# Recognizing an acidic loop and its neighboring helix in a DUF2513 protein

An aspartate sits in a surface loop of the target, a DUF2513 domain-containing protein from Hyphomicrobiales, offering a binder both a negative charge and a stretch of accessible backbone. The binder here is an antibody Fv. Nothing described is measured in the laboratory; structures and binding effects alike are computed predictions.

Target sequence: MKRDMDLIRLLLLEIEEKHDGTGRAVNVQVDGRPRDEVTEHLFMLAEAGLIEGRDASHLQGRNFLVLRMTWNGHEFLDGIRDPKIWAETKEGAKKVGAFSLDVFSAIAKGIVKKKIADLSGVEIDL

Starting antibody: VH: EVQLVESGGGLVQPGGSLRLSCAASGFNVRKRAMHWVRQAPGKGLEWVGWIQAKYEYTNYADSVKGRFTISADTSKNTAYLQMNSLRAEDTAVYYCARFPGLQDDDDDPNANSAYWGQGTLVTVSS VL: DIQMTQSPSSLSASVGDRVTITCRASQDVSKYLAWYQQKPGKAPKLLIYSADSLQSGVPSRFSGSGSGTDFTLTISSLQPEDFATYYCQQLASTPLTFGQGTKVEIK

Predicted complex (target, then binder):
Amino acid sequence: MKRDMDLIRLLLLEIEEKHDGTGRAVNVQVDGRPRDEVTEHLFMLAEAGLIEGRDASHLQGRNFLVLRMTWNGHEFLDGIRDPKIWAETKEGAKKVGAFSLDVFSAIAKGIVKKKIADLSGVEIDL
Amino acid sequence: EVQLVESGGGLVQPGGSLRLSCAASGFNVRKRAMHWVRQAPGKGLEWVGWIQAKYEYTNYADSVKGRFTISADTSKNTAYLQMNSLRAEDTAVYYCARFPGLQDDDDDPNANSAYWGQGTLVTVSS
Amino acid sequence: DIQMTQSPSSLSASVGDRVTITCRASQDVSKYLAWYQQKPGKAPKLLIYSADSLQSGVPSRFSGSGSGTDFTLTISSLQPEDFATYYCQQLASTPLTFGQGTKVEIK
């Protein structure tokens, strides 16, 4: 199963919306995406340190219950939250032929840096 | 009772534009992906695209990408299909639809049901 | 993109016949496949979801089977109201493609 970066972004958005601070583990779903695809991406997000949760797998299938998004998860999501920035970030990753989280973050930061420079005339180092 | 009602079809010249509406009732368009499907006269079904209104996330078939835009107004519980640069091959009956869910959803007993509007005819002709 | 190929494109059958329609995906779609019935001038109607689950209100003479790439819709005893066009649809990956359709005609 290939990692789908659109699904990664949608899952982080959904986790942010569902998190209520109670410490309860929750099932996370994205309508129109297959359950096994969502479950595997939740495991990948946990492995990457972007979310915390519990492996709730059983004999009939794999399952992952989400407790929270980590600080690094929030930092990644905030870099790509805006749909226009996300679209440009994906195009940039396609041009360089690399699709790691670090590449997506670096491209998204570059887009924001350019926008800040264009709007204010001030160049910043992100 | 779930209902989907399309409107806005008609006759338009090549290169023209048309906006279709899909008024939904019996569920919240913010919670379920909304799809557009078309059927050319005497032909099969072709998926046009979808919107997940919660995330402002859209995806399109290659045949319409760059010319068609799907949007939603959650306050009106309505999805839209904006069709630009229309061509003769865009002549079809256009349906809006909600497809079966791909997740277990104990909160919605109709999650695995599908719903289609009645269709609205778009004719692109000189 | 995942291509869906239905077979046959059309068939003629008599009331009471057993009808089998197949659908082949160009890539593994697991169980994320639906079957629809469409009559002229009407929207499609869902018969089967998740490859083999019968939709509520659909007669038990309809059944679905398969997983992965090869799927079958079976009508165990064709009734007069079953003369229609049938479509499969994969729901695993966008674009959510349909088969080209199978027209079931009265003989």
């Amino acid at each position: 199963m290939k990692r789908d970066m659109d699904l990664i972004r949608l899952l982080l958005l959904e986790i942010e919306e569902k998190h209520d601070g109670t410490g309860r583990a929750v099932n996370v779903q994205v309508d129109g995406r297959p359950r096994d695809e969502v479950t595997e991406h939740l495991f990948m997000l946990a492995e990457a340190g972007l979310i915390e949760g519990r492996d709730a797998s059983h004999l009939q299938g794999r399952n992952f219950l989400v407790l929270r998004m980590t600080w690094n998860g929030h930092e990644f999501l905030d870099g790509i939250r805006d749909p226009k920035i996300w679209a440009e970030t994906k195009e940039g990753a396609k041009k360089v032929g690399a699709f790691s989280l670090d590449v997506f973050s670096a491209i998204a930061k570059g887009i924001v840096k350019k926008k800040i420079a264009d709007l204010s005339g001030v160049e910043i180092d992100l | 009772e779930v209902q989907l009602v399309e409107s806005g079809g008609g006759l338009v010249q090549p290169g023209g534009s048309l906006r279709l509406s899909c008024a939904a009732s019996g569920f919240n368009v913010r919670k379920r992906a909304m799809h557009w499907v078309r059927q050319a006269p005497g032909k099969g079904l072709e998926w046009v695209g979808w919107i997940q209104a919660k995330y402002e996330y859209t995806n399109y078939a290659d045949s319409v990408k760059g010319r068609f835009t799907i949007s939603a107004d959650t306050s009106k519980n309505t999805a839209y299909l904006q069709m630009n640069s229309l061509r003769a091959e865009d002549t079809a009956v256009y349906y809006c639809a909600r497809f079966p869910g791909l997740q277990d959803d104990d909160d919605d007993p109709n999650a695995n049901s599908a719903y289609w509007g009645q269709g609205t005819l778009v004719t692109v002709s000189s | 993109d995942i291509q869906m190929t239905q077979s046959p494109s059309s068939l003629s059958a008599s009331v009471g016949d057993r009808v089998t329609i197949t659908c082949r995906a160009s890539q593994d779609v697991s169980k994320y496949l639906a079957w629809y019935q469409q009559k002229p001038g009407k929207a499609p109607k869902l018969l089967i979801y998740s490859a083999d689950s019968l939709q509520s209100g659909v007669p038990s003479r309809f059944s679905g089977s398969g997983s992965g790439t090869d799927f079958t819709l079976t009508i165990s005893s064709l009734q007069p109201e079953d003369f229609a066009t049938y479509y499969c649809q994969q729901l695993a990956s966008t674009p959510l493609t349909f088969g080209q359709g199978t027209k079931v005609e009265i003989k």

Numbering is sequential along each chain. Antibody residues are marked heavy or light, and unmarked residues belong to the target.

The aspartate, D31, begins with a salt bridge to heavy R32 and hydrogen bonds to heavy Q52 and the backbone of heavy A33. Heavy W50, heavy L102, heavy Q103 and light Y32 cover the surrounding stretch, Q29 to D36. Alongside, a target helix presents L10 and L13 among the acids D6, E14 and E17, facing heavy R30 and CDR-H2. Each variant is built on the best design so far, called the template, and compared with it.

## Around the target loop

The first replacement, light T94F, puts an aromatic ring in CDR-L3, where threonine has no lasting contact with the target. The variant's predicted grip loosens sharply. No reliable bound arrangement emerges, so contacts cannot explain the loss, though the ring may be too bulky for this spot.

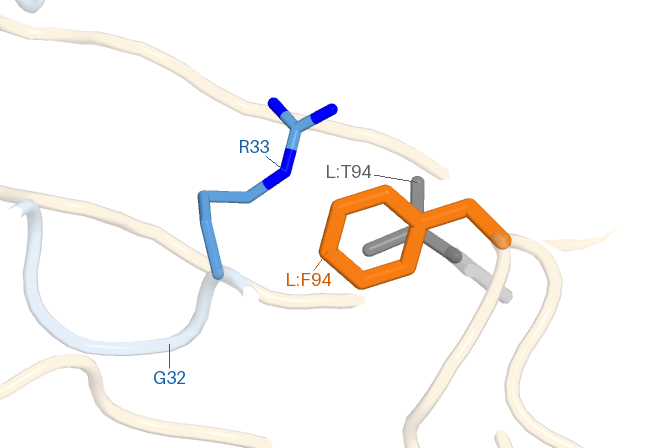
Light T94F near target G32 and R33, with the old side chain gray, the new one orange and target residues blue. Throughout, dashed lines are the polar contacts of just the one model drawn; the text counts only contacts that most of the models share.

Heavy Q103Y replaces a CDR-H3 glutamine that lies against Q29 and R35 and hydrogen-bonds to the backbone of R33. This variant is predicted to be better able to bind, and it becomes the template. Tyrosine keeps those contacts and adds a hydrogen bond to the backbone of V30, while heavy E56 settles against P83. A broad ring plausibly covers the long side chains of Q29 and R35 better than glutamine does.

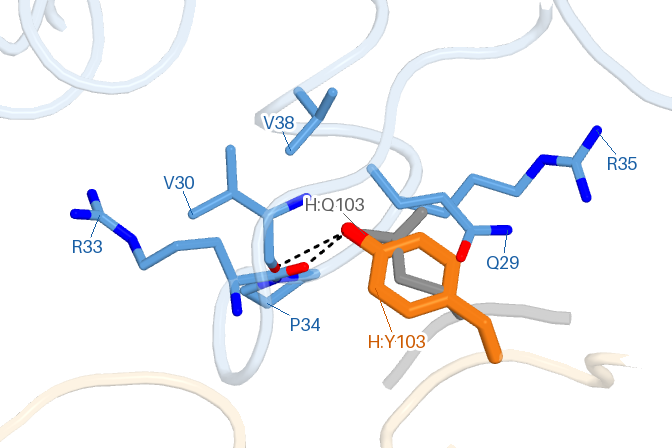
Heavy Q103Y with target Q29, V30, R33 and R35.

Consider light L91R, at a leucine that only grazes G32. It makes little difference to predicted binding, and the template stays. The arginine merely brushes P34 and finds no acidic partner, which may be why its charge brings nothing.

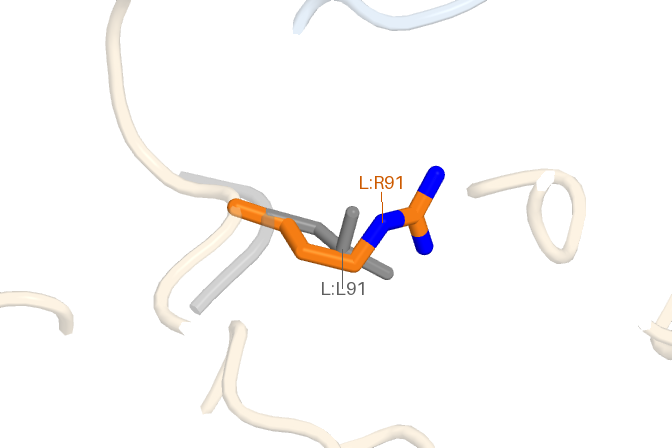
Light L91R, with no target residue near enough to be drawn.

## The helix edge and the approaches to D31

Heavy Y57E replaces a tyrosine resting on D6 and L10. The modelled grip loosens, so tyrosine is retained. Glutamate still touches L10 and forms a salt bridge with R9, but it also brings negative charge close to D6. That repulsion and the loss of the ring probably outweigh the new pairing.

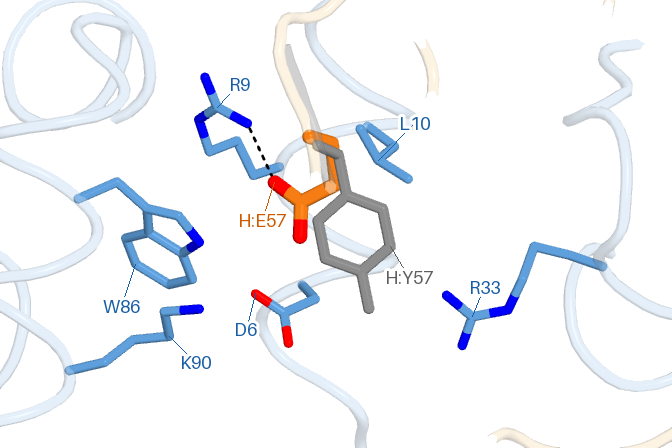
Heavy Y57E with target D6, R9 and L10.

Heavy G101K adds a long, positive side chain where glycine has only glancing contact with D31. The variant is expected to bind better and is carried forward. Lysine itself hardly engages D31. Nearby, heavy L102 gains a backbone-to-backbone hydrogen bond with R35, while heavy Y103 and light Y32 lose their bonds to the backbones of R33 and R35, respectively. A shift in CDR-H3 or general attraction to the acidic surface could be responsible; the contacts do not settle it.

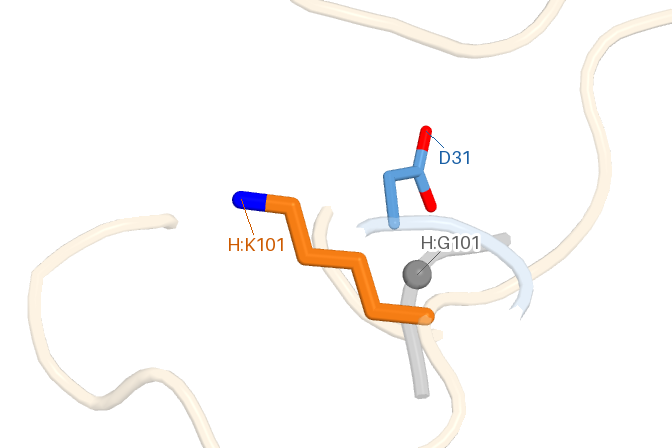
Heavy G101K beside target D31.

Take heavy Q52L, heavy T58S, heavy N110D and light A92S together. Heavy Q52 hydrogen-bonds to the backbone of D31, light A92 skims P34 and E37, and the other two have no persistent target contact. The combination helps predicted binding, and all four replacements enter the template. Heavy L52 gives up the hydrogen bond and lightly touches L10, V30 and D31, light S92 grazes P34, and the others remain out of contact. Leucine may suit the nonpolar surroundings of L10 and V30, but no single replacement can be credited.

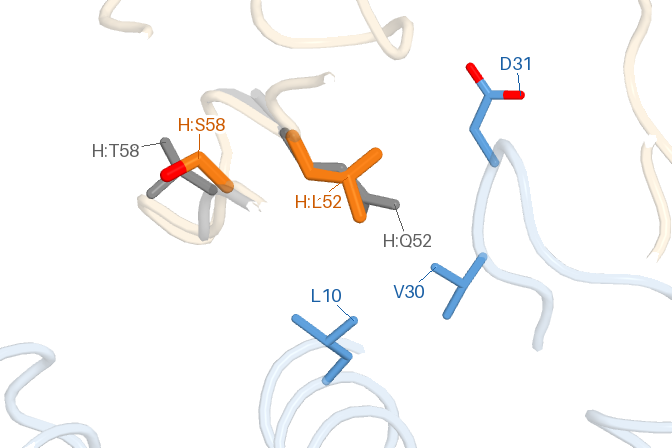
Heavy Q52L and heavy T58S, with target L10, V30 and D31.

## The P34 to D36 corner

The next variant combines heavy E56D, heavy L102I, heavy Y103R and light Y32F. In the template, heavy E56 touches P83, heavy L102 covers G32 through P34 and bonds to the R35 backbone, and heavy Y103 lies on Q29 and R35. Light Y32 rests on P34 and hydrogen-bonds to D36. The computed grip loosens greatly, and the set is discarded. The antibody can no longer be placed with confidence. Arginine beside R35 could be repelled, and isoleucine's branching could disturb the backbone, but neither effect is isolated.

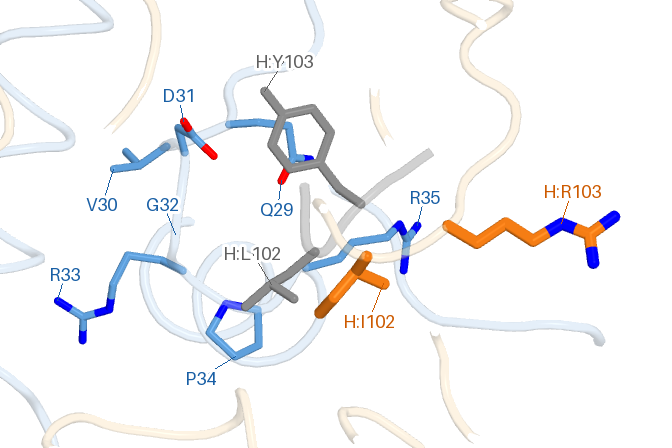
Heavy L102I and heavy Y103R laid onto the template's pose, with target Q29 through R35.

Light Y32P alone removes the tyrosine that meets P34 and D36. The variant is predicted to be about as able to bind, and the template is unchanged. Proline still sits against P34 but makes no bond to D36; elsewhere, heavy K54 gains a salt bridge with E17. The D36 hydrogen bond therefore seems dispensable, at least while P34 stays covered.

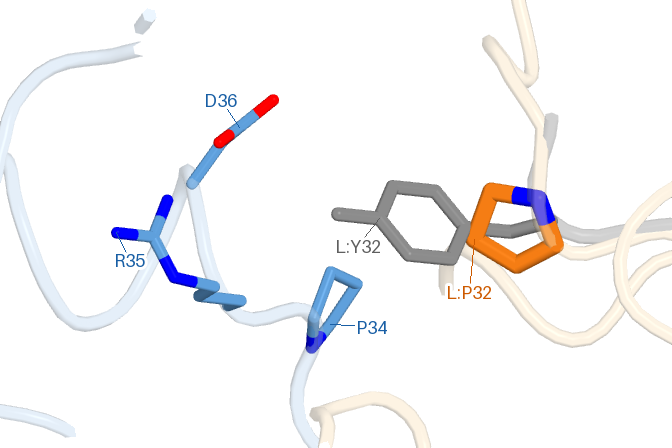
Light Y32P with target P34, R35 and D36.

## The acidic pair E14 and E17

Now consider heavy K54G, which removes a lysine that pairs with E14 and lies along E17. It badly hurts predicted binding, and lysine stays. There is no dependable bound structure to inspect. Losing a positive charge beside two glutamates is a likely cause, and glycine may also make CDR-H2 too flexible.

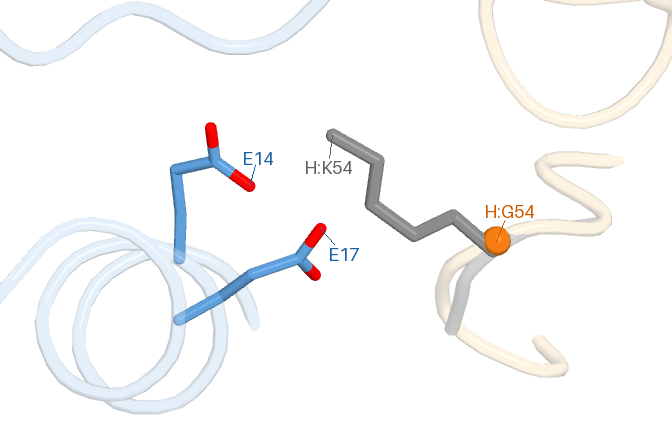
Heavy K54G laid onto the template's pose, with target E14 and E17.

Heavy Y55R changes the neighboring tyrosine, which covers L10, L13 and E14 and hydrogen-bonds to E14. The predicted grip neither tightens nor loosens appreciably, so the template stands. Arginine keeps contact with both leucines, bonds to the L13 backbone and forms salt bridges with E14 and E17. Heavy L52 settles onto L10, and heavy K54 pairs with E17 while heavy R30 loses that partner. The new charge pairs may simply offset the lost ring and the lost bridge.

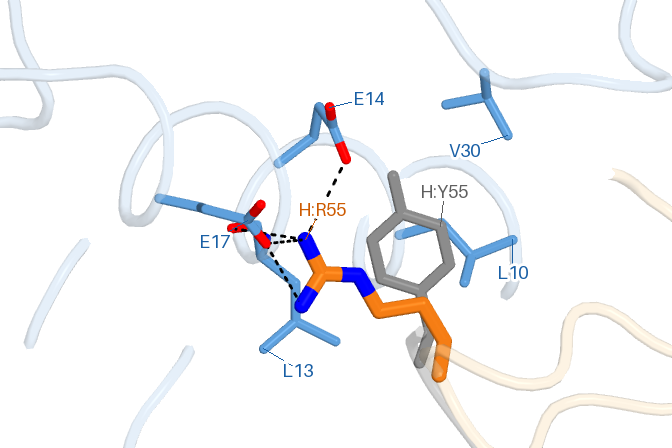
Heavy Y55R with target L10, L13, E14 and E17.

## Across loop and helix

Heavy A33R, heavy Y57K, light S30R and light L91I arrive together. Beforehand, the backbone of heavy A33 bonds to D31, heavy Y57 covers D6 and L10, light S30 brushes D36, and light L91 brushes P34. The variant is expected to be far less able to bind and is dropped. It yields no convincing complex, despite adding positive charge against an acidic site. Crowding by heavy R33 near D31 is one possibility, though any of the replacements could contribute.

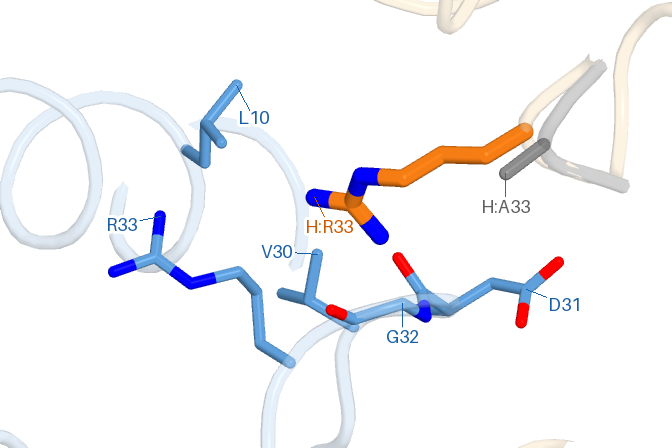
Heavy A33R laid onto the template's pose, with target L10 and V30 through R33.

Turn to heavy Y103F, which takes the hydroxyl off the ring lying on Q29 and R35. Predicted binding is essentially unchanged, and tyrosine remains. Phenylalanine keeps both contacts, and light Y32 comes to rest against D36. In this template the ring appears to matter more than its hydroxyl.

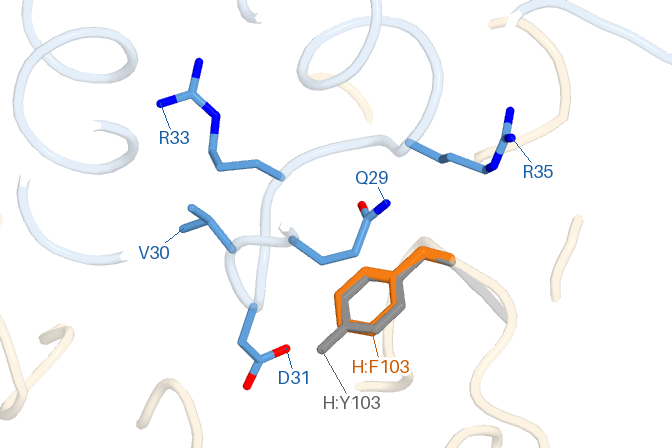
Heavy Y103F with target Q29, V30, R33 and R35.

Another variant joins heavy K31R, heavy Y55K, heavy Y57H and heavy L102K. Heavy K31 scarcely reaches D31, the two tyrosines cover the helix from D6 to E14, and heavy L102 spans G32 through P34 while bonding to the R35 backbone. The modelled grip loosens drastically, and none is kept. With no trustworthy complex, the cause is uncertain, although stripping nonpolar surface from both helix and loop contacts could account for it.

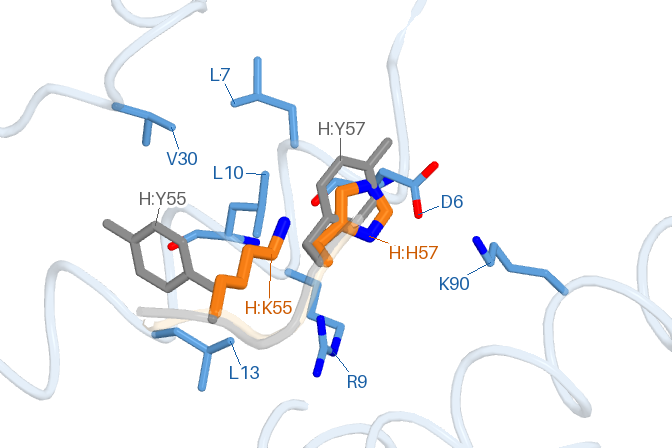
Heavy Y55K and heavy Y57H laid onto the template's pose, with target D6, R9, L10 and L13.

Heavy Y57E is now made in the current template, where tyrosine still rests on D6 and L10. The variant is predicted to be less able to bind and is not adopted. As before, glutamate touches L10, pairs with R9 and sits close to D6; this time heavy K54 also gains a bridge to E17. The same outcome in two backgrounds suggests a local mismatch.

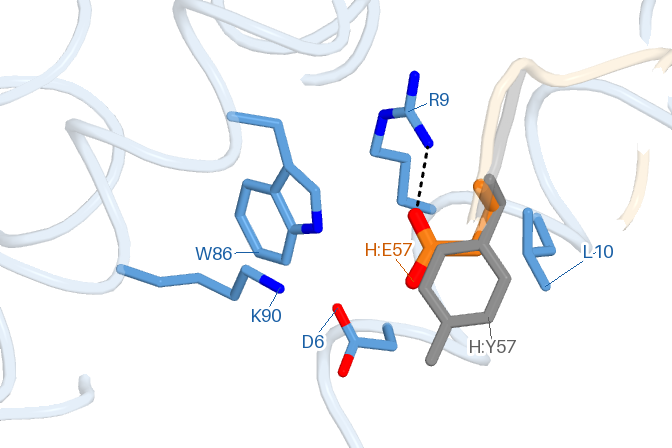
Heavy Y57E with target D6, R9, L10, W86 and K90.

## The interface as a whole

The best design carries heavy Q52L, heavy T58S, heavy G101K, heavy Q103Y, heavy N110D and light A92S. It is predicted to bind far better than the starting antibody, through a confidently modelled interface.

Final antibody: VH: EVQLVESGGGLVQPGGSLRLSCAASGFNVRKRAMHWVRQAPGKGLEWVGWILAKYEYSNYADSVKGRFTISADTSKNTAYLQMNSLRAEDTAVYYCARFPKLYDDDDDPDANSAYWGQGTLVTVSS VL: DIQMTQSPSSLSASVGDRVTITCRASQDVSKYLAWYQQKPGKAPKLLIYSADSLQSGVPSRFSGSGSGTDFTLTISSLQPEDFATYYCQQLSSTPLTFGQGTKVEIK

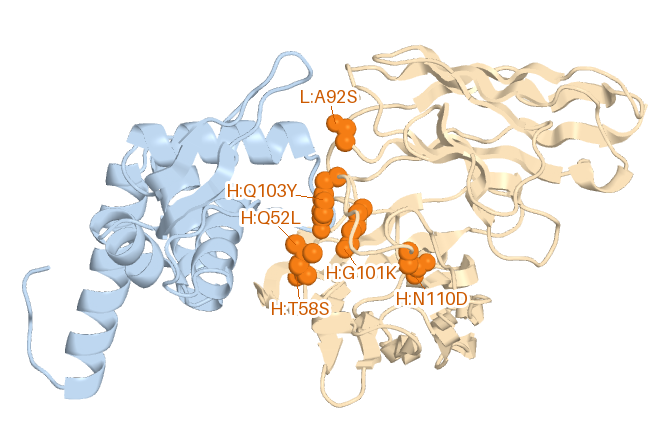
The final complex, with the target pale blue, the binder pale orange and side chains that differ from the start as orange spheres.

The predictions favor a binder that holds loop and helix together. At the loop, heavy R32 supplies positive charge to D31, small heavy A33 contributes a backbone bond, and heavy W50 and heavy L102 provide nonpolar cover from G32 to P34. An aromatic ring is favored at heavy 103 and lysine over glycine at heavy 101, while either tyrosine or proline at light 32 can cover P34.

At the helix, the favored arrangement has basic side chains at heavy 30 and especially heavy 54, facing E17 and E14. Heavy 55 accepts tyrosine or arginine, both able to lie across L10 and L13, and heavy 57 does best with tyrosine. The predictions argue against glutamate at heavy 57, glycine at heavy 54 and phenylalanine at light 94. They also discourage adding positive charge wholesale at the expense of close packing, however acidic the site.